User: The target is a HicB family protein from Tannerella, possibly a single domain of it, and the binder is an antibody Fv.

Target sequence: MTQIEIILERSKDFWWAYSTNVEGINGGGETEEAARREVLQCIELQKELGNLSAHETYKPVFHYAAVELCAY

Starting design: VH: QITLKESGPTLVKPTQTLTLTCTFSGFSLSDPRILLSWIRQPPGKALEWLALIQGAGFIYNNPSLKSRLTVTKDTSKNQVVLTMTNMDPVDTATYYCARGDFWSPPDYWGQGTLVTVSS VL: DIQMTQSPSSLSTSVGDRVTITCRASQGIDNELAWYQQKPGKAPKLLIYEASKLQSGVASRFSGSGSGTDFTFTISSLQPEDVATYFCQQDRFPPLTFGQGTKLEIK

Backbone model:
């Protein structure tokens, strides 16, 4: 089982989703639920395109983006 | 030395499809927080935001133009392509690509390319 | 969509004068308001972001203030090179929207 690490981040009144370990896995939407759904659909599309194995189980793991402090 | 440059046709006939390419340097769309936008300005009028592409690949189109717009990227070439179908004389404008991020407005702009839609 | 209303639409004044331009959002946008300068035939240049923060490399005579729905852009002492169109942009709610602009001229 392969874990796909995904960051959920809110900006500009929109939810952005992007993977930190698997290129091409992303999503977005006006709600957190919509962004999560887009990521799941994106994973299935990548399996259909052959960029991810159709025979492997992928476990999406969602994290909220940390608030950046002194990095600014 | 972040630069962006728009390229494509300057004259398009009504009903044709416009394809514009933004070629950029000094940054990479591999950074997921980068937002690259397409923005247009009809002569003498306000700027209108058309679409953006997130570095990770998510695309958000202005809902008012959604059915006409397609945005794609080629990360290896540092290019983003805008396709706009069914052009009309009211779509005559200077088209810009611009870079911002999740927390900032567009702060780097291409020089723009004027696209005229006329018979 | 958030509508951005600027006033005045044009302004003619003298070198050294203080210039004030206002921008109103049709609903609250906190401080997520930018000001741009655009000279003829050129791309917009970002001057102010987050309503009051000066972009790097921008002269200190430019400033901004406001929050919520009402915003003000000020040039403390107009210089000849400040002849341009100035416009606001809200960066809070997609689709991102722009004011119609204020054309600034020198008498």
């Amino acid at each position: 089982m392969t874990q796909i690490e995904i960051i959920l981040e809110r900006s500009k009144d929109f939810w952005w989703a992007y993977s930190t370990n698997v290129e091409g896995i992303n999503g977005g939407g006006e709600t957190e639920e919509a962004a999560r759904r887009e990521v799941l659909q994106c994973i299935e599309l990548q399996k259909e395109l052959g960029n991810l194995s159709a025979h492997e189980t992928y476990k999406p793991v969602f994290h909220y983006a940390a608030v950046e402090l002194c990095a600014y | 030395q972040i630069t962006l440059k728009e390229s494509g046709p300057t004259l398009v006939k009504p009903t044709q499809t416009l394809t514009l390419t933004c070629t950029f340097s000094g940054f990479s769309l591999s950074d997921p927080r980068i937002l690259l936008s397409w923005i247009r300005q009809p002569p003498g009028k306000a700027l209108e935001w058309l679409a953006l592409i997130q570095g990770a690949g998510f695309i958000y189109n202005n809902p008012s133009l959604k059915s006409r717009l397609t945005v794609t990227k080629d990360t290896s070439k540092n290019q983003v392509v805008l396709t706009m179908t069914n052009m009309d004389p009211v779509d005559t404008a200077t088209y810009y690509c611009a870079r911002g991020d999740f927390w900032s407005p567009p702060d780097y702009w291409g020089q723009g390319t004027l696209v005229t839609v006329s018979s | 969509d958030i509508q951005m209303t600027q006033s005045p639409s044009s302004l003619s004044t003298s070198v050294g004068d203080r210039v004030t331009i206002t921008c109103r959002a049709s609903q609250g946008i906190d401080n997520e308001l930018a000001w741009y300068q655009q000279k003829p035939g050129k791309a917009p240049k970002l001057l102010i972001y987050e309503a009051s923060k000066l972009q790097s490399g921008v002269a200190s005579r430019f400033s901004g203030s406001g929050s919520g729905t009402d915003f003000t852009f000020t040039i403390s002492s107009l210089q000849p090179e400040d002849v341009a169109t100035y416009f606001c942009q809200q960066d809070r709610f997609p689709p991102l929207t722009f004011g119609q602009g204020t054309k600034l001229e020198i008498k």

Where does the antibody sit?

Model: Mainly on target strands carrying E9, S11, F14, W16, Y18 and N26 to G28, and on the loop residues K12 and D13. Numbering runs sequentially along each chain, with no antibody scheme. Every structure and binding outcome here is computed, not measured.

User: The first trial is heavy F58D/W103Y. F58 lies against target F14, W16 and N26 to G28, and W103 against target E9. What happens?

Model: Predicted affinity falls sharply, and the variant cannot be placed reliably on the target. Putting a charge in a largely nonpolar patch is probably costly, though this trial cannot separate the two substitutions.

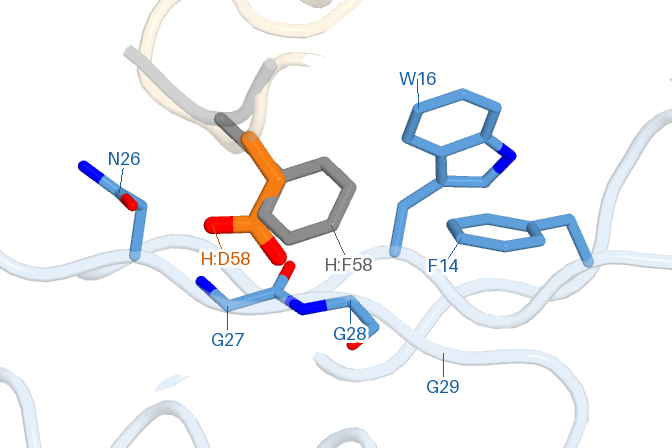
Heavy F58D overlaid on the earlier pose near target F14, W16 and N26, with the old side chain gray, the new one orange and target residues blue. The close-ups each come from a single predicted structure, whose polar contacts are dashed; the text follows the consensus of the predictions, so the two can differ.

User: What about heavy W103Y alone, beside target E9?

Model: It is favored by the calculation and becomes the working design. The tyrosine hydrogen-bonds to target E9 and rests against S11, so a ring bearing a hydroxyl seems to suit this polar spot. That also points to heavy F58D as the cause of the previous loss.

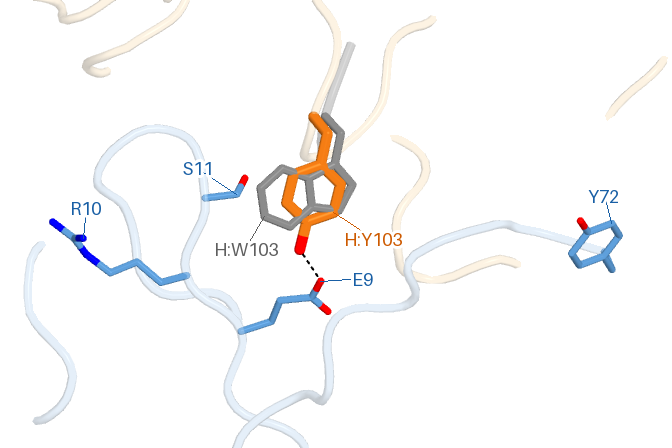
Heavy W103Y beside target E9, R10 and S11.

User: In heavy Y60L/D101G, Y60 contacts target F14, while D101 only grazes target K12. How does the pair fare?

Model: It outperforms in silico, and both substitutions are kept. L60 still meets target F14, the G101 backbone hydrogen-bonds to target K12, and heavy Q54 picks up contact with target W16. Glycine may let the loop settle around the lysine, but neither change is tested alone.

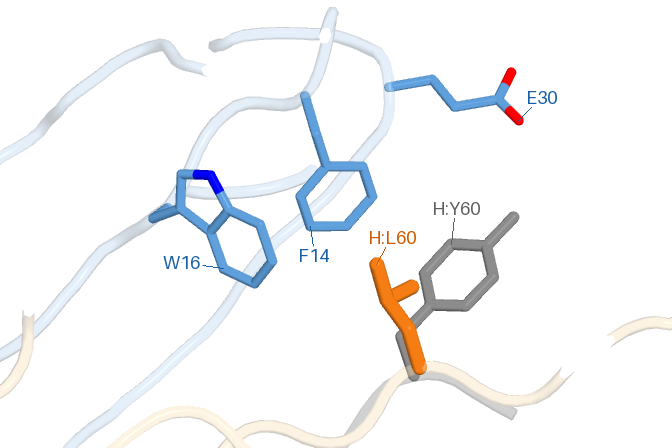
Heavy Y60L near target F14, W16 and E30.

User: Light P95 has no consistent contact with the target. What does P95R do?

Model: Predicted affinity rises, and it joins the working design. The arginine makes no lasting contact either, but light R92 now reaches target D13, and light P94 reaches target K12 and F14. Removing a rigid proline may let its neighbors move closer.

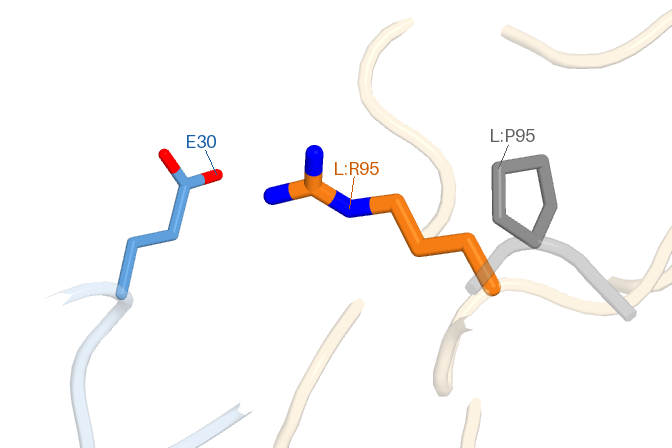
Light P95R with target E30.

User: And light R92Y, replacing the arginine that lies against target D13?

Model: Predicted affinity is essentially unchanged, so the working design keeps R92. Tyrosine also lies against target D13, which suggests that this contact does not require a positive charge.

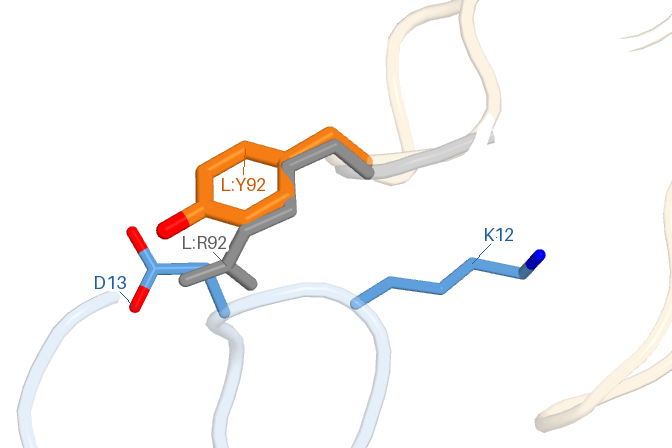
Light R92Y beside target K12 and D13.

User: Heavy Q54 touches target W16, and heavy G57 just brushes target N26. What comes of Q54Y/G57S?

Model: The pair is strongly disfavored by the calculation. Y54 contacts target W16, Y18 and N26 and hydrogen-bonds to the A17 backbone, while S57 remains marginal. Heavy F58 loses target N26, so the larger residues may crowd an existing fit, though the blame cannot be divided.

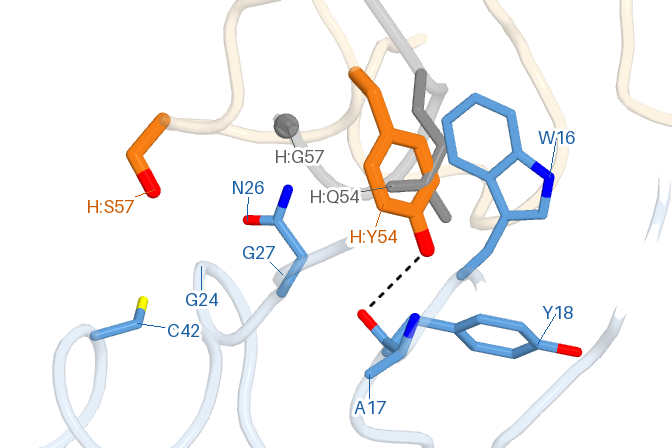
Heavy Q54Y/G57S among target W16, A17, Y18 and N26.

User: What if light R92, next to target D13, is changed by R92D?

Model: That is expected to be a much weaker binder. The new aspartate sits close to target D13, and three heavy-chain contacts disappear: R33 packing with target E9, L52 with target W16, and the A56 hydrogen bond to target N26. Since tyrosine is tolerated here, repulsion between like charges is the likely cause.

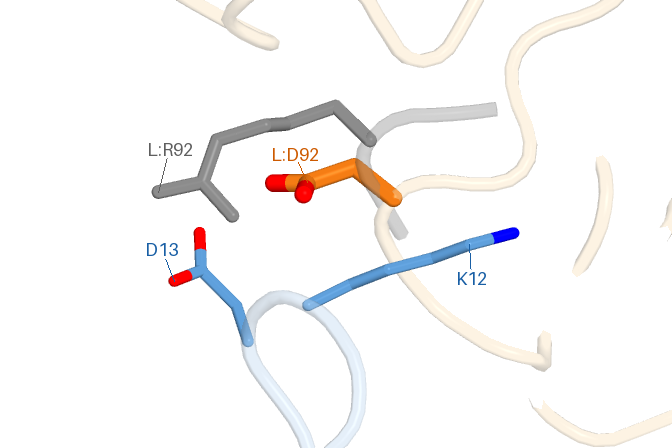
Light R92D beside target K12 and D13.

User: How does heavy G57H fare, where glycine scarcely reaches target N26?

Model: It underperforms the working design in silico. Histidine reaches target G24 and C42 and hydrogen-bonds to Q46. Other contacts form too, but heavy R33, L52 and F58 lose their packing against target E9, W16 and N26, respectively. A side chain here may pull the antibody from its preferred seat.

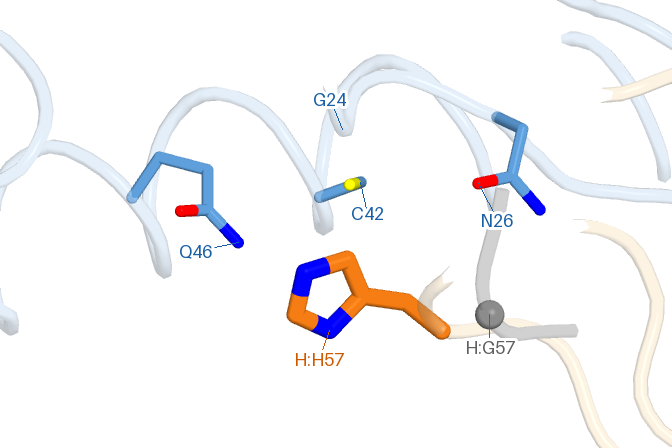
Heavy G57H near target G24, N26, C42 and Q46, with the old binder overlaid on the new pose.

User: Heavy A56T/G57E changes that same glycine and the alanine whose backbone hydrogen-bonds to target N26. What is the result?

Model: Predicted affinity falls steeply. E57 takes over the backbone bond to target N26 and engages C42 and Q46, while T56 hardly touches anything. Packing shifts elsewhere, with losses between heavy R33 and target E9 and between light R92 and target D13. New contacts at the edge again seem to cost established ones.

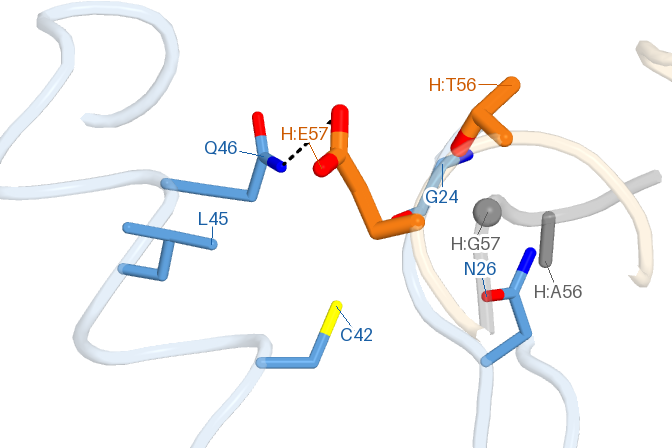
Heavy A56T/G57E near target N26, C42 and Q46, with the old binder overlaid on the new pose.

User: And heavy A56H by itself, at that backbone bond to target N26?

Model: It is disfavored by the calculation. The bond survives, and histidine adds contact with target Y18 and a hydrogen bond to the S19 backbone. These contacts do not explain the loss.

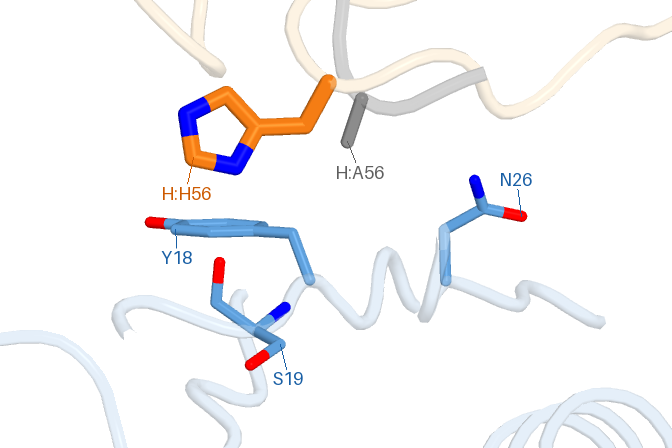
Heavy A56H with target Y18, S19 and N26.

User: Heavy L35 nestles against target K12 and W16. What does L35M give?

Model: A binder that is expected to be weaker. Methionine touches the same two residues, so the cause is unclear, although its more flexible chain may cost more to hold in place.

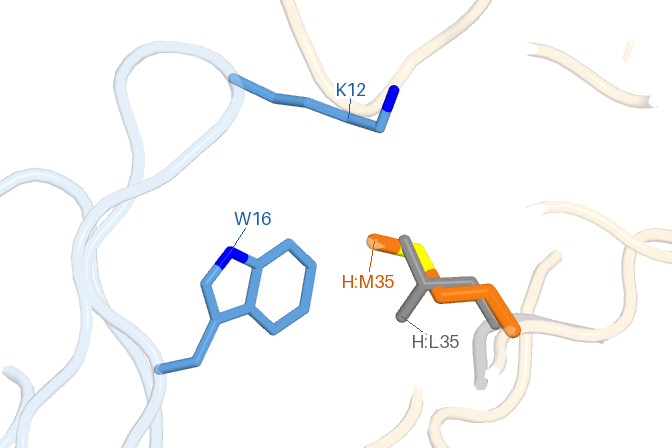
Heavy L35M beside target K12 and W16.

User: How about heavy L35Y, facing the same two target residues?

Model: It also underperforms in silico. Tyrosine keeps both contacts, but heavy Q54 loses target W16 and light R92 loses target D13. Together, the two trials suggest that compact, branched leucine fits this space better than longer side chains.

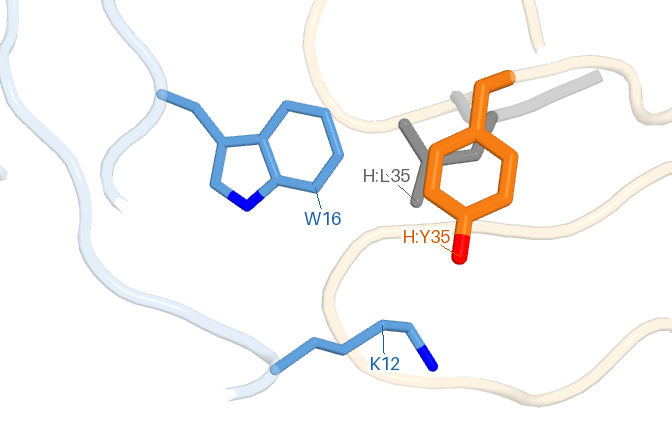
Heavy L35Y beside target K12 and W16.

User: Heavy R33 lies along target E9 and forms a salt bridge with it. What happens with R33P?

Model: Predicted affinity falls a long way. Proline makes no persistent contact with the target. Losing the charge pair probably matters, and proline may also distort the loop.

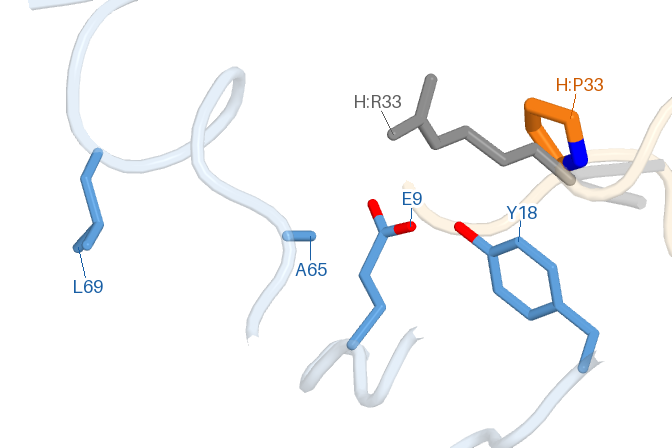
Heavy R33P with target E9, Y18 and A65.

User: Consider heavy P32L with light D91Q. P32 rests on target Y18, and D91 forms a salt bridge with target K12.

Model: The combination is disfavored by the calculation. L32 touches target Y18 and T20, but Q91 only skims target K12, and heavy G101 loses its bond to that lysine. The looser hold on K12 is a plausible cause, though neither substitution is isolated.

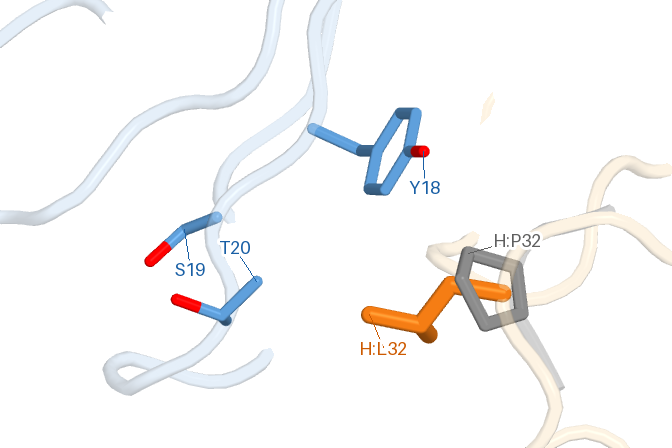
Heavy P32L near target Y18, S19 and T20.

User: In light R92Y/P94M, R92 contacts target D13, and P94 contacts target K12, F14 and W16. How does that trial go?

Model: It underperforms by a wide margin in silico. Y92 and M94 form backbone-to-backbone hydrogen bonds with target D13 and K12, respectively, and methionine keeps the proline's partners, so the contacts offer no explanation. Because R92Y alone is neutral, suspicion falls on P94M, at least in this pairing; the loop may need proline's rigidity there.

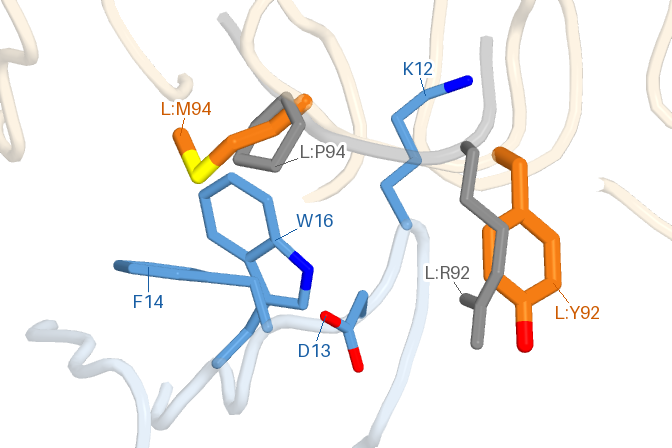
Light R92Y/P94M with target K12, D13, F14 and W16.

User: Heavy Y103 hydrogen-bonds to target E9 and touches S11. What about Y103H?

Model: It is expected to be a far weaker binder. No dependable pose emerges, so its contacts are unknown. Histidine is smaller than either tyrosine or tryptophan and may fail to reach target E9.

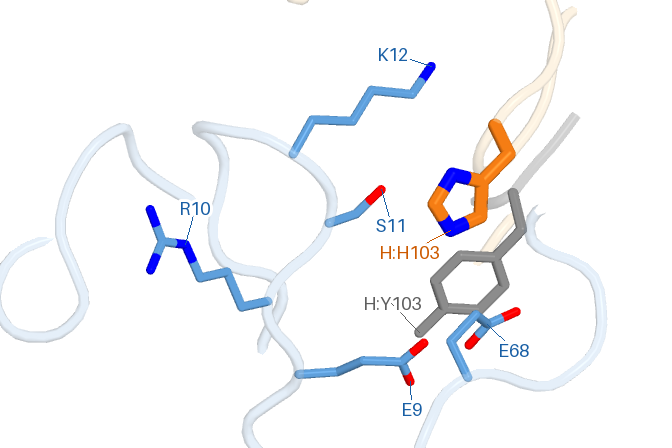
Heavy Y103H near target E9, R10, S11 and K12.

User: And heavy R33I, at the salt bridge to target E9?

Model: Predicted affinity falls. Isoleucine makes only glancing contact with target E9 and cannot pair with its charge. Both replacements at this position point to the value of the salt bridge, with proline perhaps adding a backbone penalty.

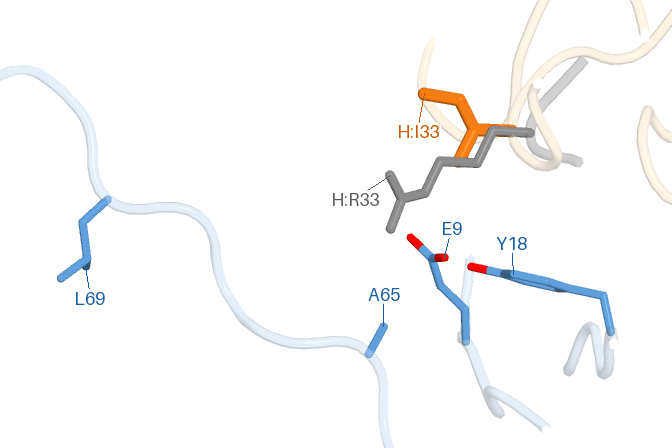
Heavy R33I with target E9, Y18 and A65.

User: Light D91Y/R92Y changes the salt-bridge partner of target K12 and the neighbor of target D13. What follows?

Model: It is heavily disfavored by the calculation. Y91 merely brushes target Y72, while Y92 touches target K12 and hydrogen-bonds to D13. The target lysine gains light D30 and E32 as partners but loses heavy L35 and G101. Given that R92Y alone is neutral, D91Y probably dislodges it from its place between the chains.

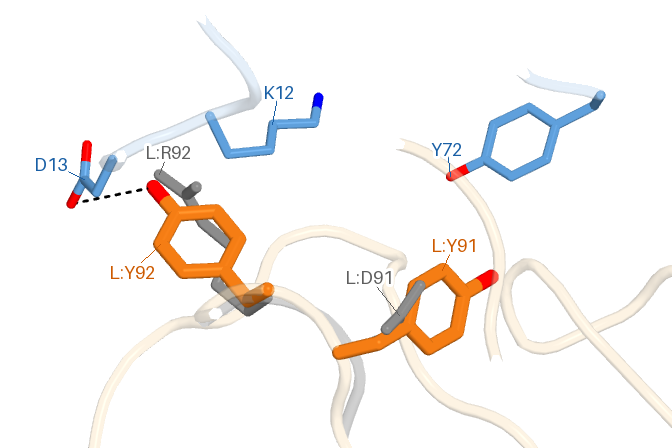
Light D91Y/R92Y with target K12, D13 and Y72.

User: Which design comes out best overall?

Model: The one carrying heavy Y60L/D101G/W103Y and light P95R. It is expected to be a much stronger binder than the start, and its interface is predicted with confidence.

Its sequence: VH: QITLKESGPTLVKPTQTLTLTCTFSGFSLSDPRILLSWIRQPPGKALEWLALIQGAGFILNNPSLKSRLTVTKDTSKNQVVLTMTNMDPVDTATYYCARGGFYSPPDYWGQGTLVTVSS VL: DIQMTQSPSSLSTSVGDRVTITCRASQGIDNELAWYQQKPGKAPKLLIYEASKLQSGVASRFSGSGSGTDFTFTISSLQPEDVATYFCQQDRFPRLTFGQGTKLEIK

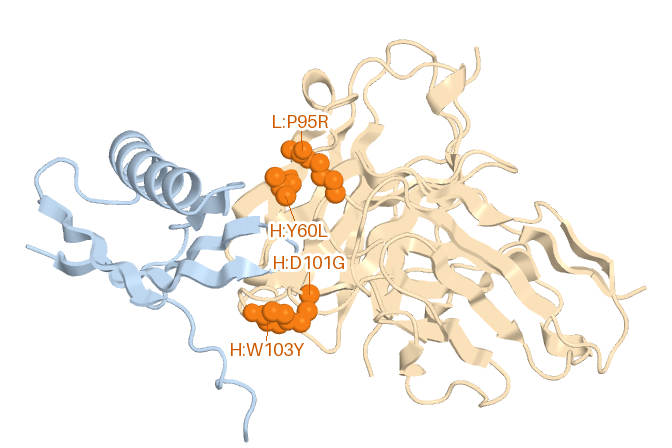
The whole complex, with the target pale blue, the binder pale orange and the side chains that differ from the start as orange spheres.

User: What does this target want from a binder?

Model: The predictions favor nonpolar cover for target F14, W16 and Y18: aromatic rings at heavy 58 and 102, leucines at heavy 35, 52 and 60, and prolines at heavy 32 and light 94. They also favor well-placed partners for two charges. Target E9 takes a salt bridge from heavy R33 and a hydrogen bond from heavy Y103, while target K12 takes a salt bridge from light D91 and backbone hydrogen bonds from heavy G101 and S104. Arginine is preferred to proline at light 95, apparently through its effect on the loop.

The calculations argue against an acidic residue at heavy 58 or light 92, against removing the partners of target E9 and K12, and against enlarging heavy A56 and G57 beside target N26. Larger side chains in that loop often add contacts while predicted affinity falls.